Q: The target is a nucleotidyltransferase domain-containing protein from Halobacteria, possibly just one domain of it: MRLSETNLRRLRDLCLEHYREEESNIRSIILYGGAAKNFVGDEHEPGDFDLNVFFSDQASISSTHGRPEIIGEYDDLEVEVMRNRVPDGMSVRQYVEAQDSKRWRRIREEPIVCIYPGIKRETWE

The starting nanobody, numbered sequentially along its chain, is: QVQLQESGGGLVQAGGSLRLSCAVSGIIFSIYSMYWYRQAPGKQRELVAIIGSLGRIAYADSAKGRFTISRDNTKNTVYLQMDNLKPEDTAVYYCNAVTDDDDYWGQGTQVTVSS

Structure prediction before any mutation:
């Protein structure tokens, strides 16, 4: 089944509720992996929902550079989050482009969808 | 065993300079981004600068124009050159490496900038 904008808004809302104590510090939420590929037209069926959440440096949440946090389920699939704190004066794009792990290189080479504050393809915020 | 060891901290007058070093062993240094963080008393640890394995660099506003991050892959070492230091730069400075599996931190080096 192909993901719709309604599905993406529901994923966004699940993520915002999970982090509601820090909602004012969320700069963007980015969908990647199989679900992002599905949304942009690939026939790939997602096995989970992969999110990068970017917080301002005012957030009291720590970054997760290695293993994602499982924050819940949507449509019986796990929703996994990597948390990232981005300092003032650094754009989310600059932050991401400086990351050189295998994971970050793969994420940058594959489709992404910003789902917060608005739904936009191929943008980090 | 992964080890990150910072050095080069100390006491310096405002307007002065320091160069921090972080020697890294136990990982394949050349393929990972390296980070400098700092933490002042009573504050959260904050990111200062990032350097990627291919030399892409990002700075926090607090570092722009005064600090320079660099790396030497032949010595498995990342550096932070700090110029025009201010009392508000007083903090413990940490180097950090993030691999695909784990997050590694040095023990930190104290930088104290007197007015």
């Amino acid at each position: 089944m192909r993901l719709s904008e309604t599905n993406l808004r529901r994923l966004r809302d699940l993520c915002l509720e999970h982090y509601r104590e820090e909602e004012s510090n969320i700069r963007s939420i980015i969908l990647y992996g199989g679900a992002a590929k599905n949304f942009v037209g690939d026939e790939h069926e997602p096995g989970d929902f992969d999110l990068n959440v970017f917080f301002s440096d005012q957030a009291s949440i720590s970054s997760t550079h290695g293993r994602p946090e499982i924050i819940g389920e949507y449509d019986d699939l796990e929703v996994e989050v990597m948390r990232n704190r981005v300092p003032d004066g650094m754009s989310v794009r600059q932050y991401v482009e400086a990351q050189d792990s295998k994971r970050w290189r793969r994420i940058r080479e594959e489709p992404i969808v910003c789902i917060y504050p608005g739904i936009k393809r191929e943008t980090w915020e | 065993q992964v080890q990150l060891q910072e050095s080069g901290g100390g006491l310096v007058q405002a307007g002065g300079s320091l160069r921090l070093s972080c020697a890294v062993s136990g990982i394949i240094f050349s393929i990972y981004s390296m980070y400098w963080y700092r933490q002042a008393p009573g504050k959260q640890r904050e990111l200062v600068a990032i350097i990627g394995s291919l030399g892409r660099i990002a700075y926090a506003d607090s570092a722009k124009g005064r600090f320079t991050i660099s790396r030497d892959n032949t010595k498995n070492t990342v550096y932070l050159q700090m110029d025009n230091l201010k009392p508000e730069d007083t903090a413990v400075y940490y180097c950090n490496a993030v691999t695909d599996d784990d997050d590694y931190w040095g023990q930190g080096t104290q930088v104290t900038v007197s007015s």

A: Nothing here comes from an assay, as all structures and effects on binding are computed.

Q: The first variant changes the nanobody's Ser33 to Leu, Tyr35 to Phe, Leu54 to Glu and Asp101 to Glu. How does it fare?

A: Predicted binding is much weaker, and no reliable pose emerges. In the starting design, CDR1's Ser33 hydrogen-bonds to the backbone of target Ala98 and Asp100, and Tyr35 to target Gln99. Both replacements lack a hydroxyl, a plausible cost, though four simultaneous mutations obscure the cause.

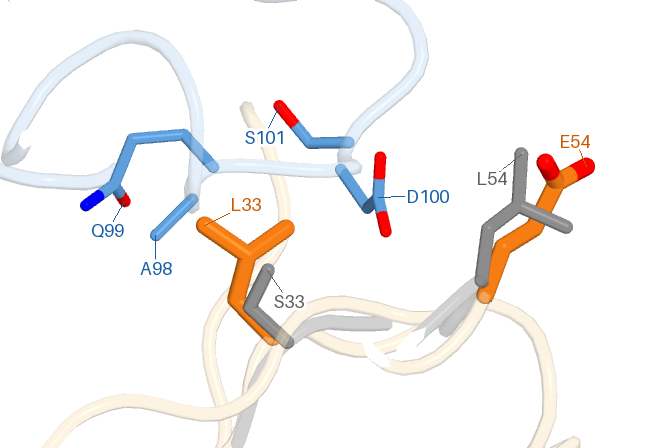
Ser33 to Leu and Leu54 to Glu are overlaid on the earlier pose near target Ala98 to Ser101, with old side chains gray, new ones orange and target residues blue. These views use one predicted model apiece and draw its polar contacts as dashes; a bond that most other predictions lack is treated as absent in the text.

Q: What about Ile31 to Met, Tyr59 to Gly, Thr99 to Asn and Asp101 to Ser?

A: The set is predicted to be very harmful, leaving the pose uncertain. Nanobody Ile31 and Tyr59 only graze the target, and the two CDR3 residues make no steady contact, so the contacts offer little explanation. Glycine at 59 might loosen the strand flanking CDR2.

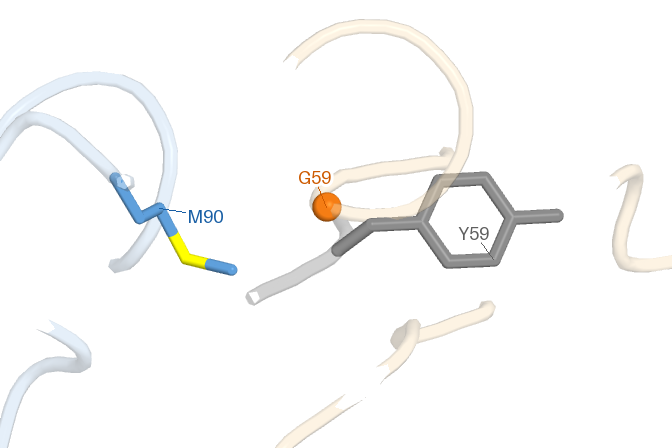
Tyr59 to Gly is shown with target Met90.

Q: And Tyr35 to Leu, Ile51 to Tyr, Gly52 to Ala and Tyr59 to Lys?

A: Predicted binding is far weaker, with no dependable pose. The three CDR2 positions have only glancing contacts in the starting design. Leucine at 35 cannot keep tyrosine's hydrogen bond to target Gln99, which may contribute.

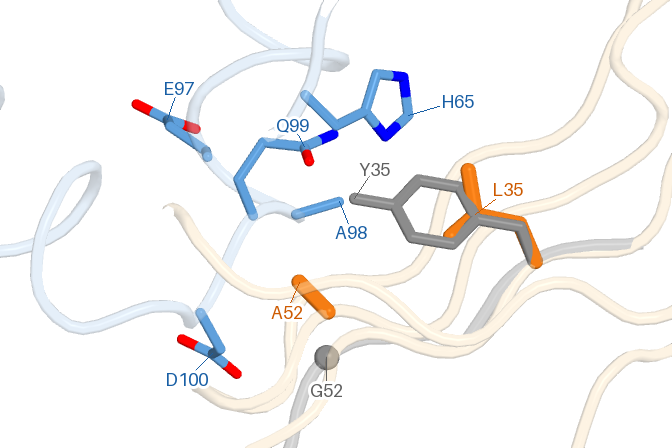
Tyr35 to Leu and Gly52 to Ala are laid onto the earlier pose near target His65 and Glu97 to Asp100.

Q: How do Ile31 to Gln, Gly52 to Glu, Asn96 to Leu and Asp101 to Arg do?

A: Together they are predicted to be very harmful, and the nanobody finds no settled position. Its Gly52 lies beside target Ala98 and Asp100, where a long acidic side chain could be crowded and repelled, but that mutation is not isolated.

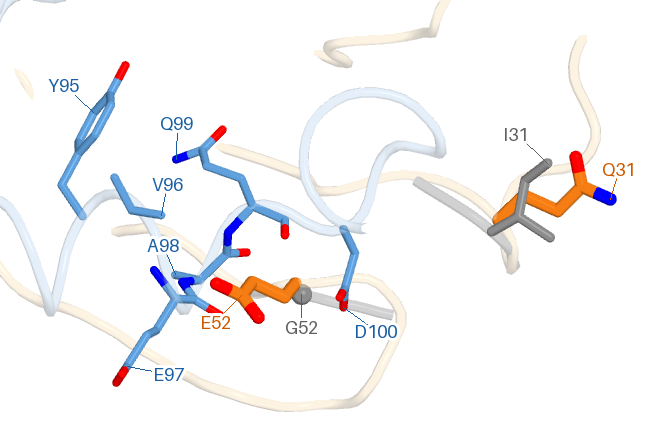
Gly52 to Glu and Ile31 to Gln are laid onto the earlier pose near target Tyr95 to Asp100.

Q: What does the nanobody's Asp100 to Tyr do alone?

A: Predicted binding becomes much weaker, without a trustworthy pose. This CDR3 aspartate rests against target Lys102. A short acid plausibly suits that basic neighbor better than a bulky neutral ring.

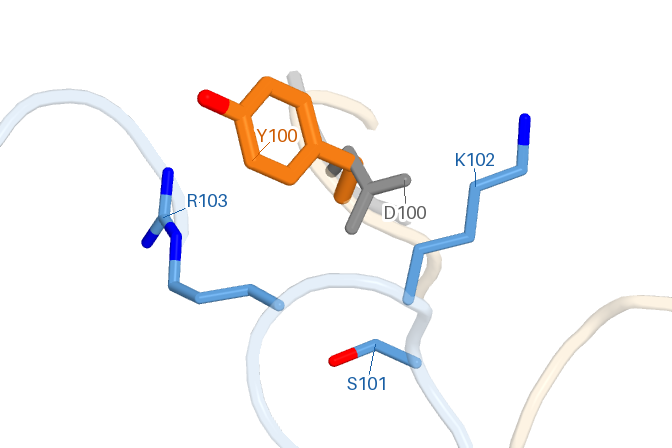
Nanobody Asp100 to Tyr is shown with target Ser101, Lys102 and Arg103.

Q: Take Ser33 to Phe, Ile50 to Tyr, Leu54 to Lys and Asp102 to Tyr.

A: This variant's predicted binding is far weaker, and its placement is unresolved. CDR2's Ile50 nestles against target Met90, Tyr95 and Ala98, while Ser33 bonds to target backbone. Aromatic rings may overfill these close-fitting sites.

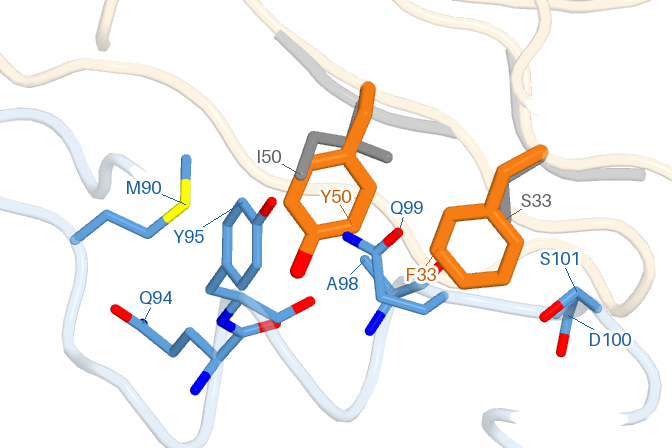
Ser33 to Phe and Ile50 to Tyr are overlaid on the earlier pose near target Met90, Tyr95, Ala98 and Asp100.

Q: What happens with Ile50 to Thr, Ile51 to Leu, Gly52 to Ile and Leu54 to Arg, all in CDR2?

A: They are predicted to be very harmful, and no convincing complex forms. Threonine offers less nonpolar surface to target Met90 and Tyr95, and isoleucine at 52 may crowd target Ala98. Neither effect can be separated out.

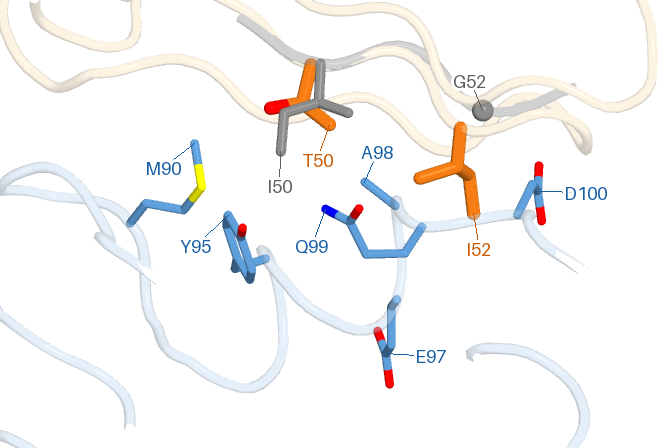
Ile50 to Thr and Gly52 to Ile are overlaid on the earlier pose near target Met90, Tyr95, Ala98 and Asp100.

Q: And Ile50 to Gln by itself?

A: Predicted binding is much weaker, again with no clear pose. The isolated mutation suggests that the largely hydrophobic patch of target Met90, Tyr95 and Ala98 prefers a compact nonpolar partner to a polar amide.

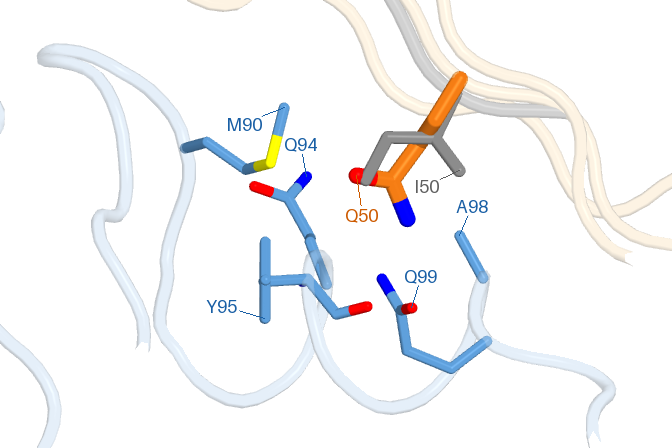
Ile50 to Gln is laid onto the earlier pose near target Met90, Tyr95 and Ala98.

Q: What comes of Val98 to Gln in CDR3?

A: Predicted binding is stronger, and this variant becomes the current lead. Valine sits against target His65, whereas glutamine lightly brushes target His65, Gln99 and Ser101. Framework Lys64 also gains packing on target Gly89. An amide may suit these polar surroundings, but the contacts do not clearly explain the gain.

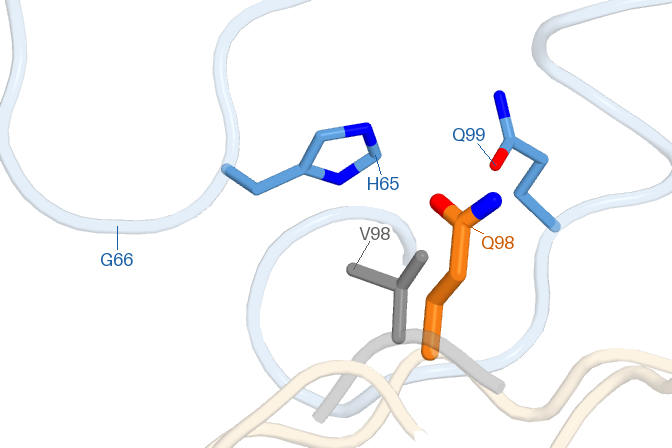
Val98 to Gln is shown with target His65, Gly66 and Gln99.

Q: On that lead, how does Ala58 to Tyr fare?

A: It is predicted to be harmful. Either residue at this CDR2 position touches target Met90, but with tyrosine the pose shifts. Nanobody Tyr37 gains a hydrogen bond to target Asp57, while Ser33 loses its bonds to the target backbone and Tyr35 its bond to target Gln99. The ring seems to push the nanobody out of register.

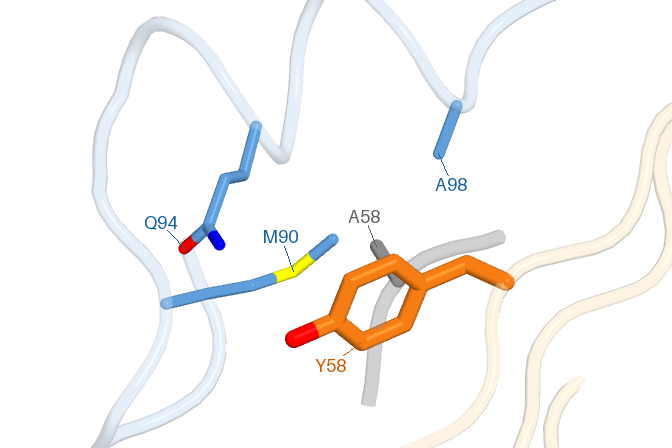
Ala58 to Tyr is shown with target Met90, Gln94 and Ala98.

Q: What about Ser53 to Thr in CDR2?

A: Predicted binding is much weaker. Threonine still hydrogen-bonds to target Asp100 and Arg105, but serine's backbone bond to that aspartate disappears. Nanobody Ser33 and Gln44 lose bonds to the backbone of target Ala98 and Ala59, respectively, although CDR3 gains contacts. The extra methyl may disturb a tight fit.

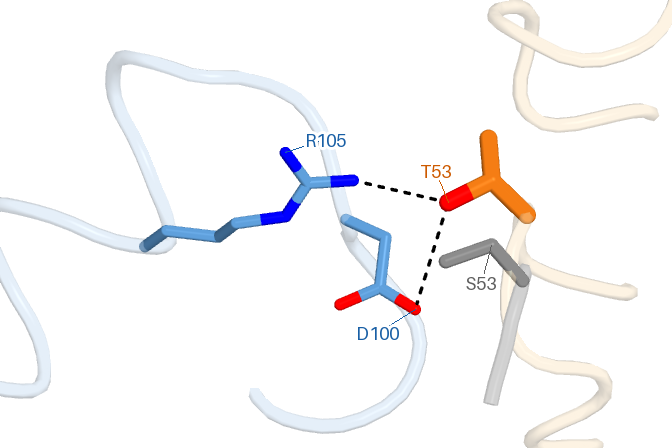
Ser53 to Thr is shown with target Asp100 and Arg105.

Q: How about Ser33 to Thr, Leu54 to Lys, Asp102 to Asn and Asp103 to Ser?

A: The combination is predicted to be harmful. Thr33 leans on target Gln99 instead of bonding to the backbone of target Ala98 and Asp100. In CDR3, Ser103 still touches target His65 but lacks aspartate's hydrogen bond. New bonds, including one from Lys54's backbone to target Asp100, apparently fail to compensate.

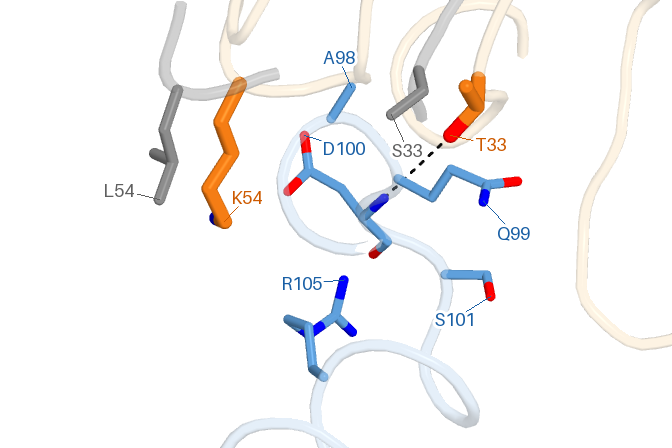
Ser33 to Thr and Leu54 to Lys are shown with target Ala98 to Ser101 and Arg105.

Q: And Ile31 to Val, Ser33 to Phe, Ile50 to Thr and Arg56 to Ser?

A: Predicted binding is far weaker, with no credible pose. Besides altering Ser33 and Ile50, this removes the arginine in CDR2 that forms a salt bridge with target Glu97. Any of these losses could matter.

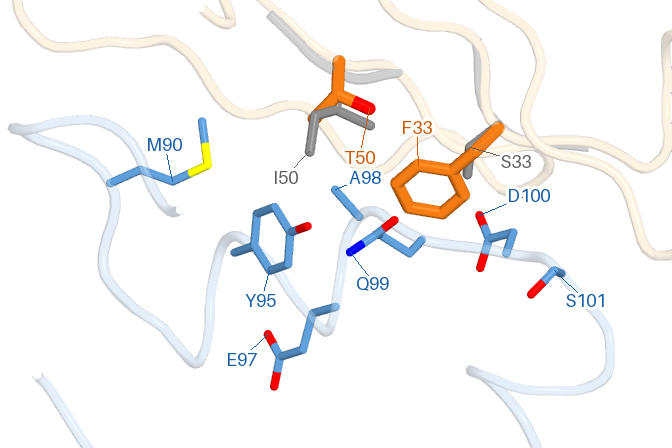
Ser33 to Phe and Ile50 to Thr are overlaid on the earlier pose near target Met90, Tyr95 and Glu97 to Ser101.

Q: What if the nanobody's Asp100 becomes Gln?

A: That is predicted to be very harmful, and the pose becomes uncertain. Glutamine is both longer and uncharged, so either difference could spoil the fit against target Lys102.

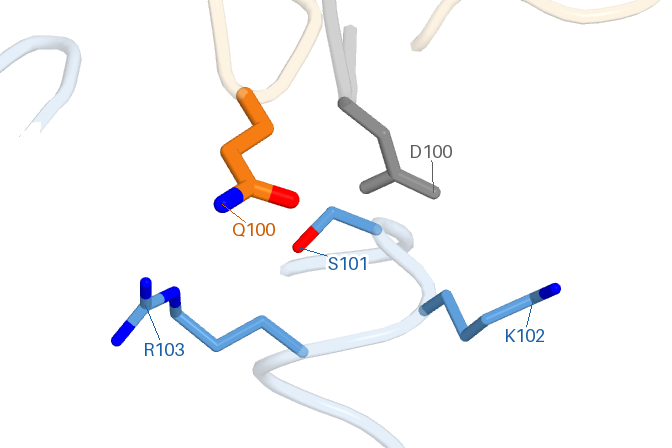
Nanobody Asp100 to Gln is shown with target Ser101, Lys102 and Arg103.

Q: And Asp100 to Glu, at the same position?

A: Predicted binding is much weaker here too. A pose survives, but glutamate only skims target Lys102, and framework Gln44 loses its bond to the backbone of target Ala59. Since the charge is retained, aspartate's shorter length appears to matter.

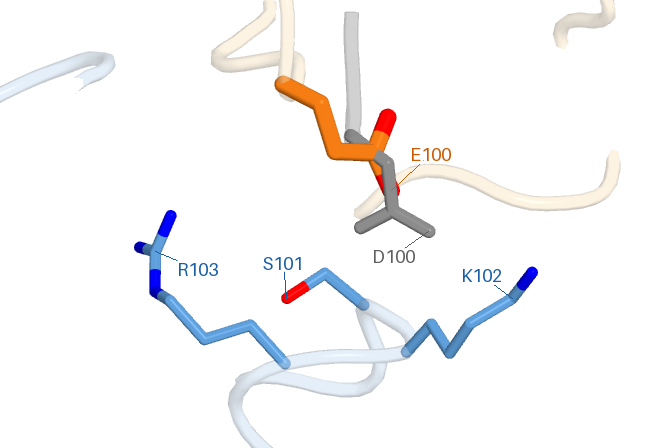
Nanobody Asp100 to Glu is shown with target Ser101, Lys102 and Arg103.

Q: What does Gly52 to Ser do in CDR2?

A: It is predicted to be helpful and joins Gln98 in the current lead. Serine packs against target Ala98, which glycine only grazes, and nanobody Ser33 gains hydrogen bonds and packing with target Asp100. A small polar side chain may fill a gap and steady its neighbors. The earlier Ala, Glu and Ile at 52 all came with other mutations, so they are not direct comparisons.

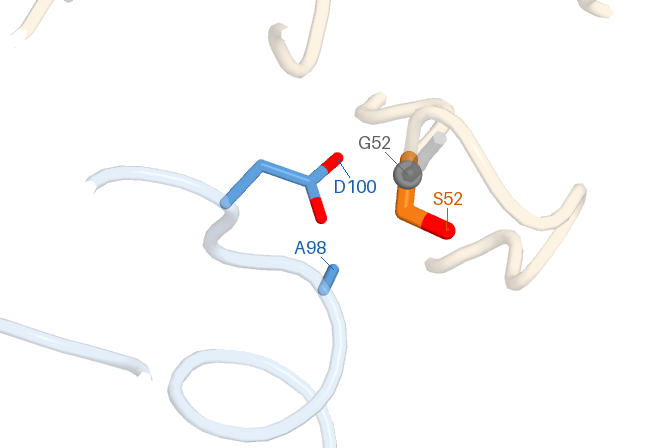
Gly52 to Ser is shown with target Ala98 and Asp100.

Q: From there, what about Ser33 to Thr, Ser52 to Gly, Leu54 to Arg and Asp103 to Ser?

A: Predicted binding is much weaker. Thr33 keeps just a bond to the backbone of target Asp100, Gly52 gives up the packing on target Ala98, and Ser103 lacks the bond to target His65. Arg54 reaches target Asp100 but brings positive charge near target Arg105, which is probably unfavorable.

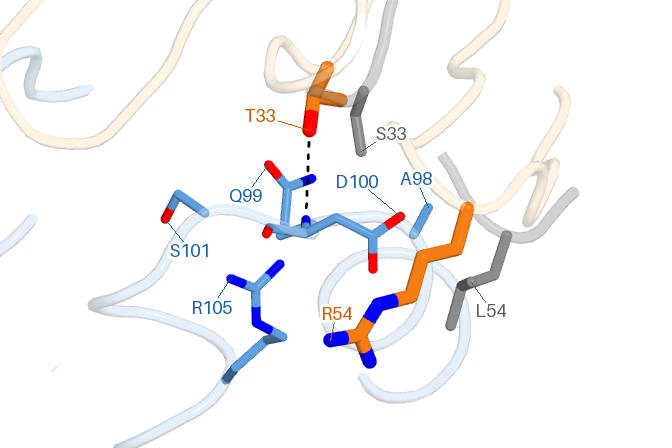
Ser33 to Thr and Leu54 to Arg are shown with target Ala98 to Ser101 and Arg105.

Q: How do Tyr32 to Arg, Tyr35 to Ile, Leu54 to Val and Arg56 to Ile fare?

A: They are predicted to be harmful. Ile35 hardly reaches target Gln99, losing tyrosine's hydrogen bond, and Ile56 rests on target Ala98 instead of Glu97. Nanobody Ser33 also loses bonds. Positions 32 and 54 show little change, so the lost polar contacts are the likelier cause.

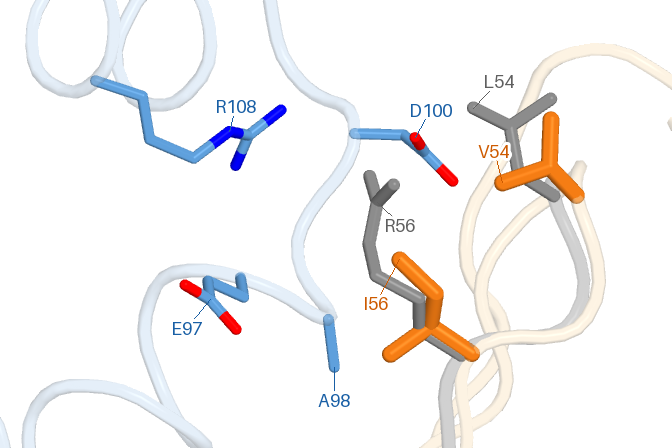
Arg56 to Ile and Leu54 to Val are shown with target Glu97, Ala98, Asp100 and Arg108.

Q: And Leu54 to Glu, Tyr59 to Leu, Thr99 to Asp and Asp103 to Ser?

A: Predicted binding is stronger, and all four enter the current lead. Glu54 and Asp99 make faint new contacts with target Arg105 and Ser101, respectively, and their negative charge may suit this basic region. Leu59 grazes target Gly89 and Met90 as tyrosine does, while Ser103 touches target His65 without the hydrogen bond. Nanobody Asp100 gains bonds to target Ser101 and the Arg103 backbone, but these also appear in variants predicted to bind more weakly. No single mutation can take the credit.

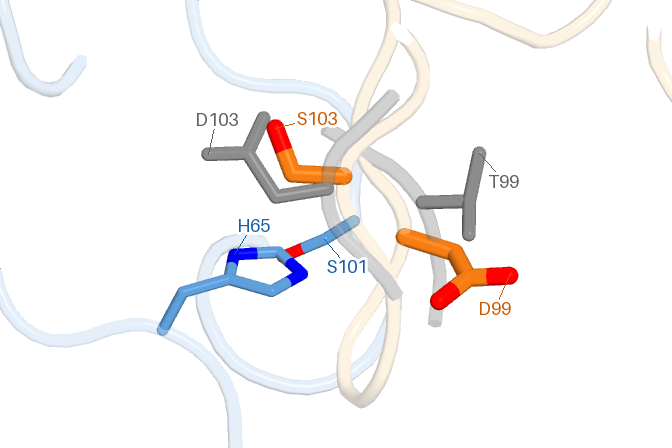
Asp103 to Ser and Thr99 to Asp are shown with target His65 and Ser101.

Q: Which design is best overall?

A: That variant, whose interface is confidently modelled and whose predicted binding is much stronger than the starting design's. It carries Ser52, Glu54, Leu59, Gln98, Asp99 and Ser103: QVQLQESGGGLVQAGGSLRLSCAVSGIIFSIYSMYWYRQAPGKQRELVAIISSEGRIALADSAKGRFTISRDNTKNTVYLQMDNLKPEDTAVYYCNAQDDDDSYWGQGTQVTVSS

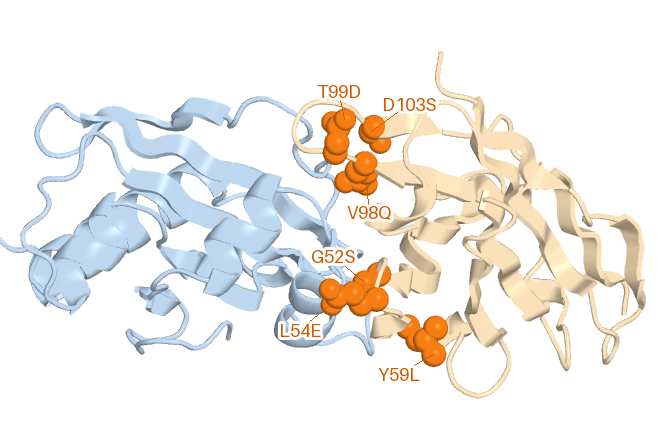
The whole final complex shows the target in pale blue, the nanobody in pale orange and side chains that differ from the start as orange spheres.

Q: What does this target want from a binder?

A: The predictions favor small polar side chains around target Ala98 and Asp100, namely the nanobody's Ser33, Ser52 and Ser53. They favor compact nonpolar Ile50 and Ala58 against the patch around target Met90, a short acid at 100 beside target Lys102, and glutamine over valine at 98 near target His65. Nanobody Tyr35, bonded to target Gln99, and Arg56, beside target Glu97, also look worth keeping, though these two and Ser33 change only in combinations. Framework Gln44, Leu47 and Asp61 contact target Arg85, Pro87 and Asp88, respectively, but their importance is untested.

The predictions disfavor extra bulk at 53 or 58, a polar amide at 50, and longer side chains at 100, even an acidic one. More tentatively, they favor negative over positive charge at 54, near target Arg105.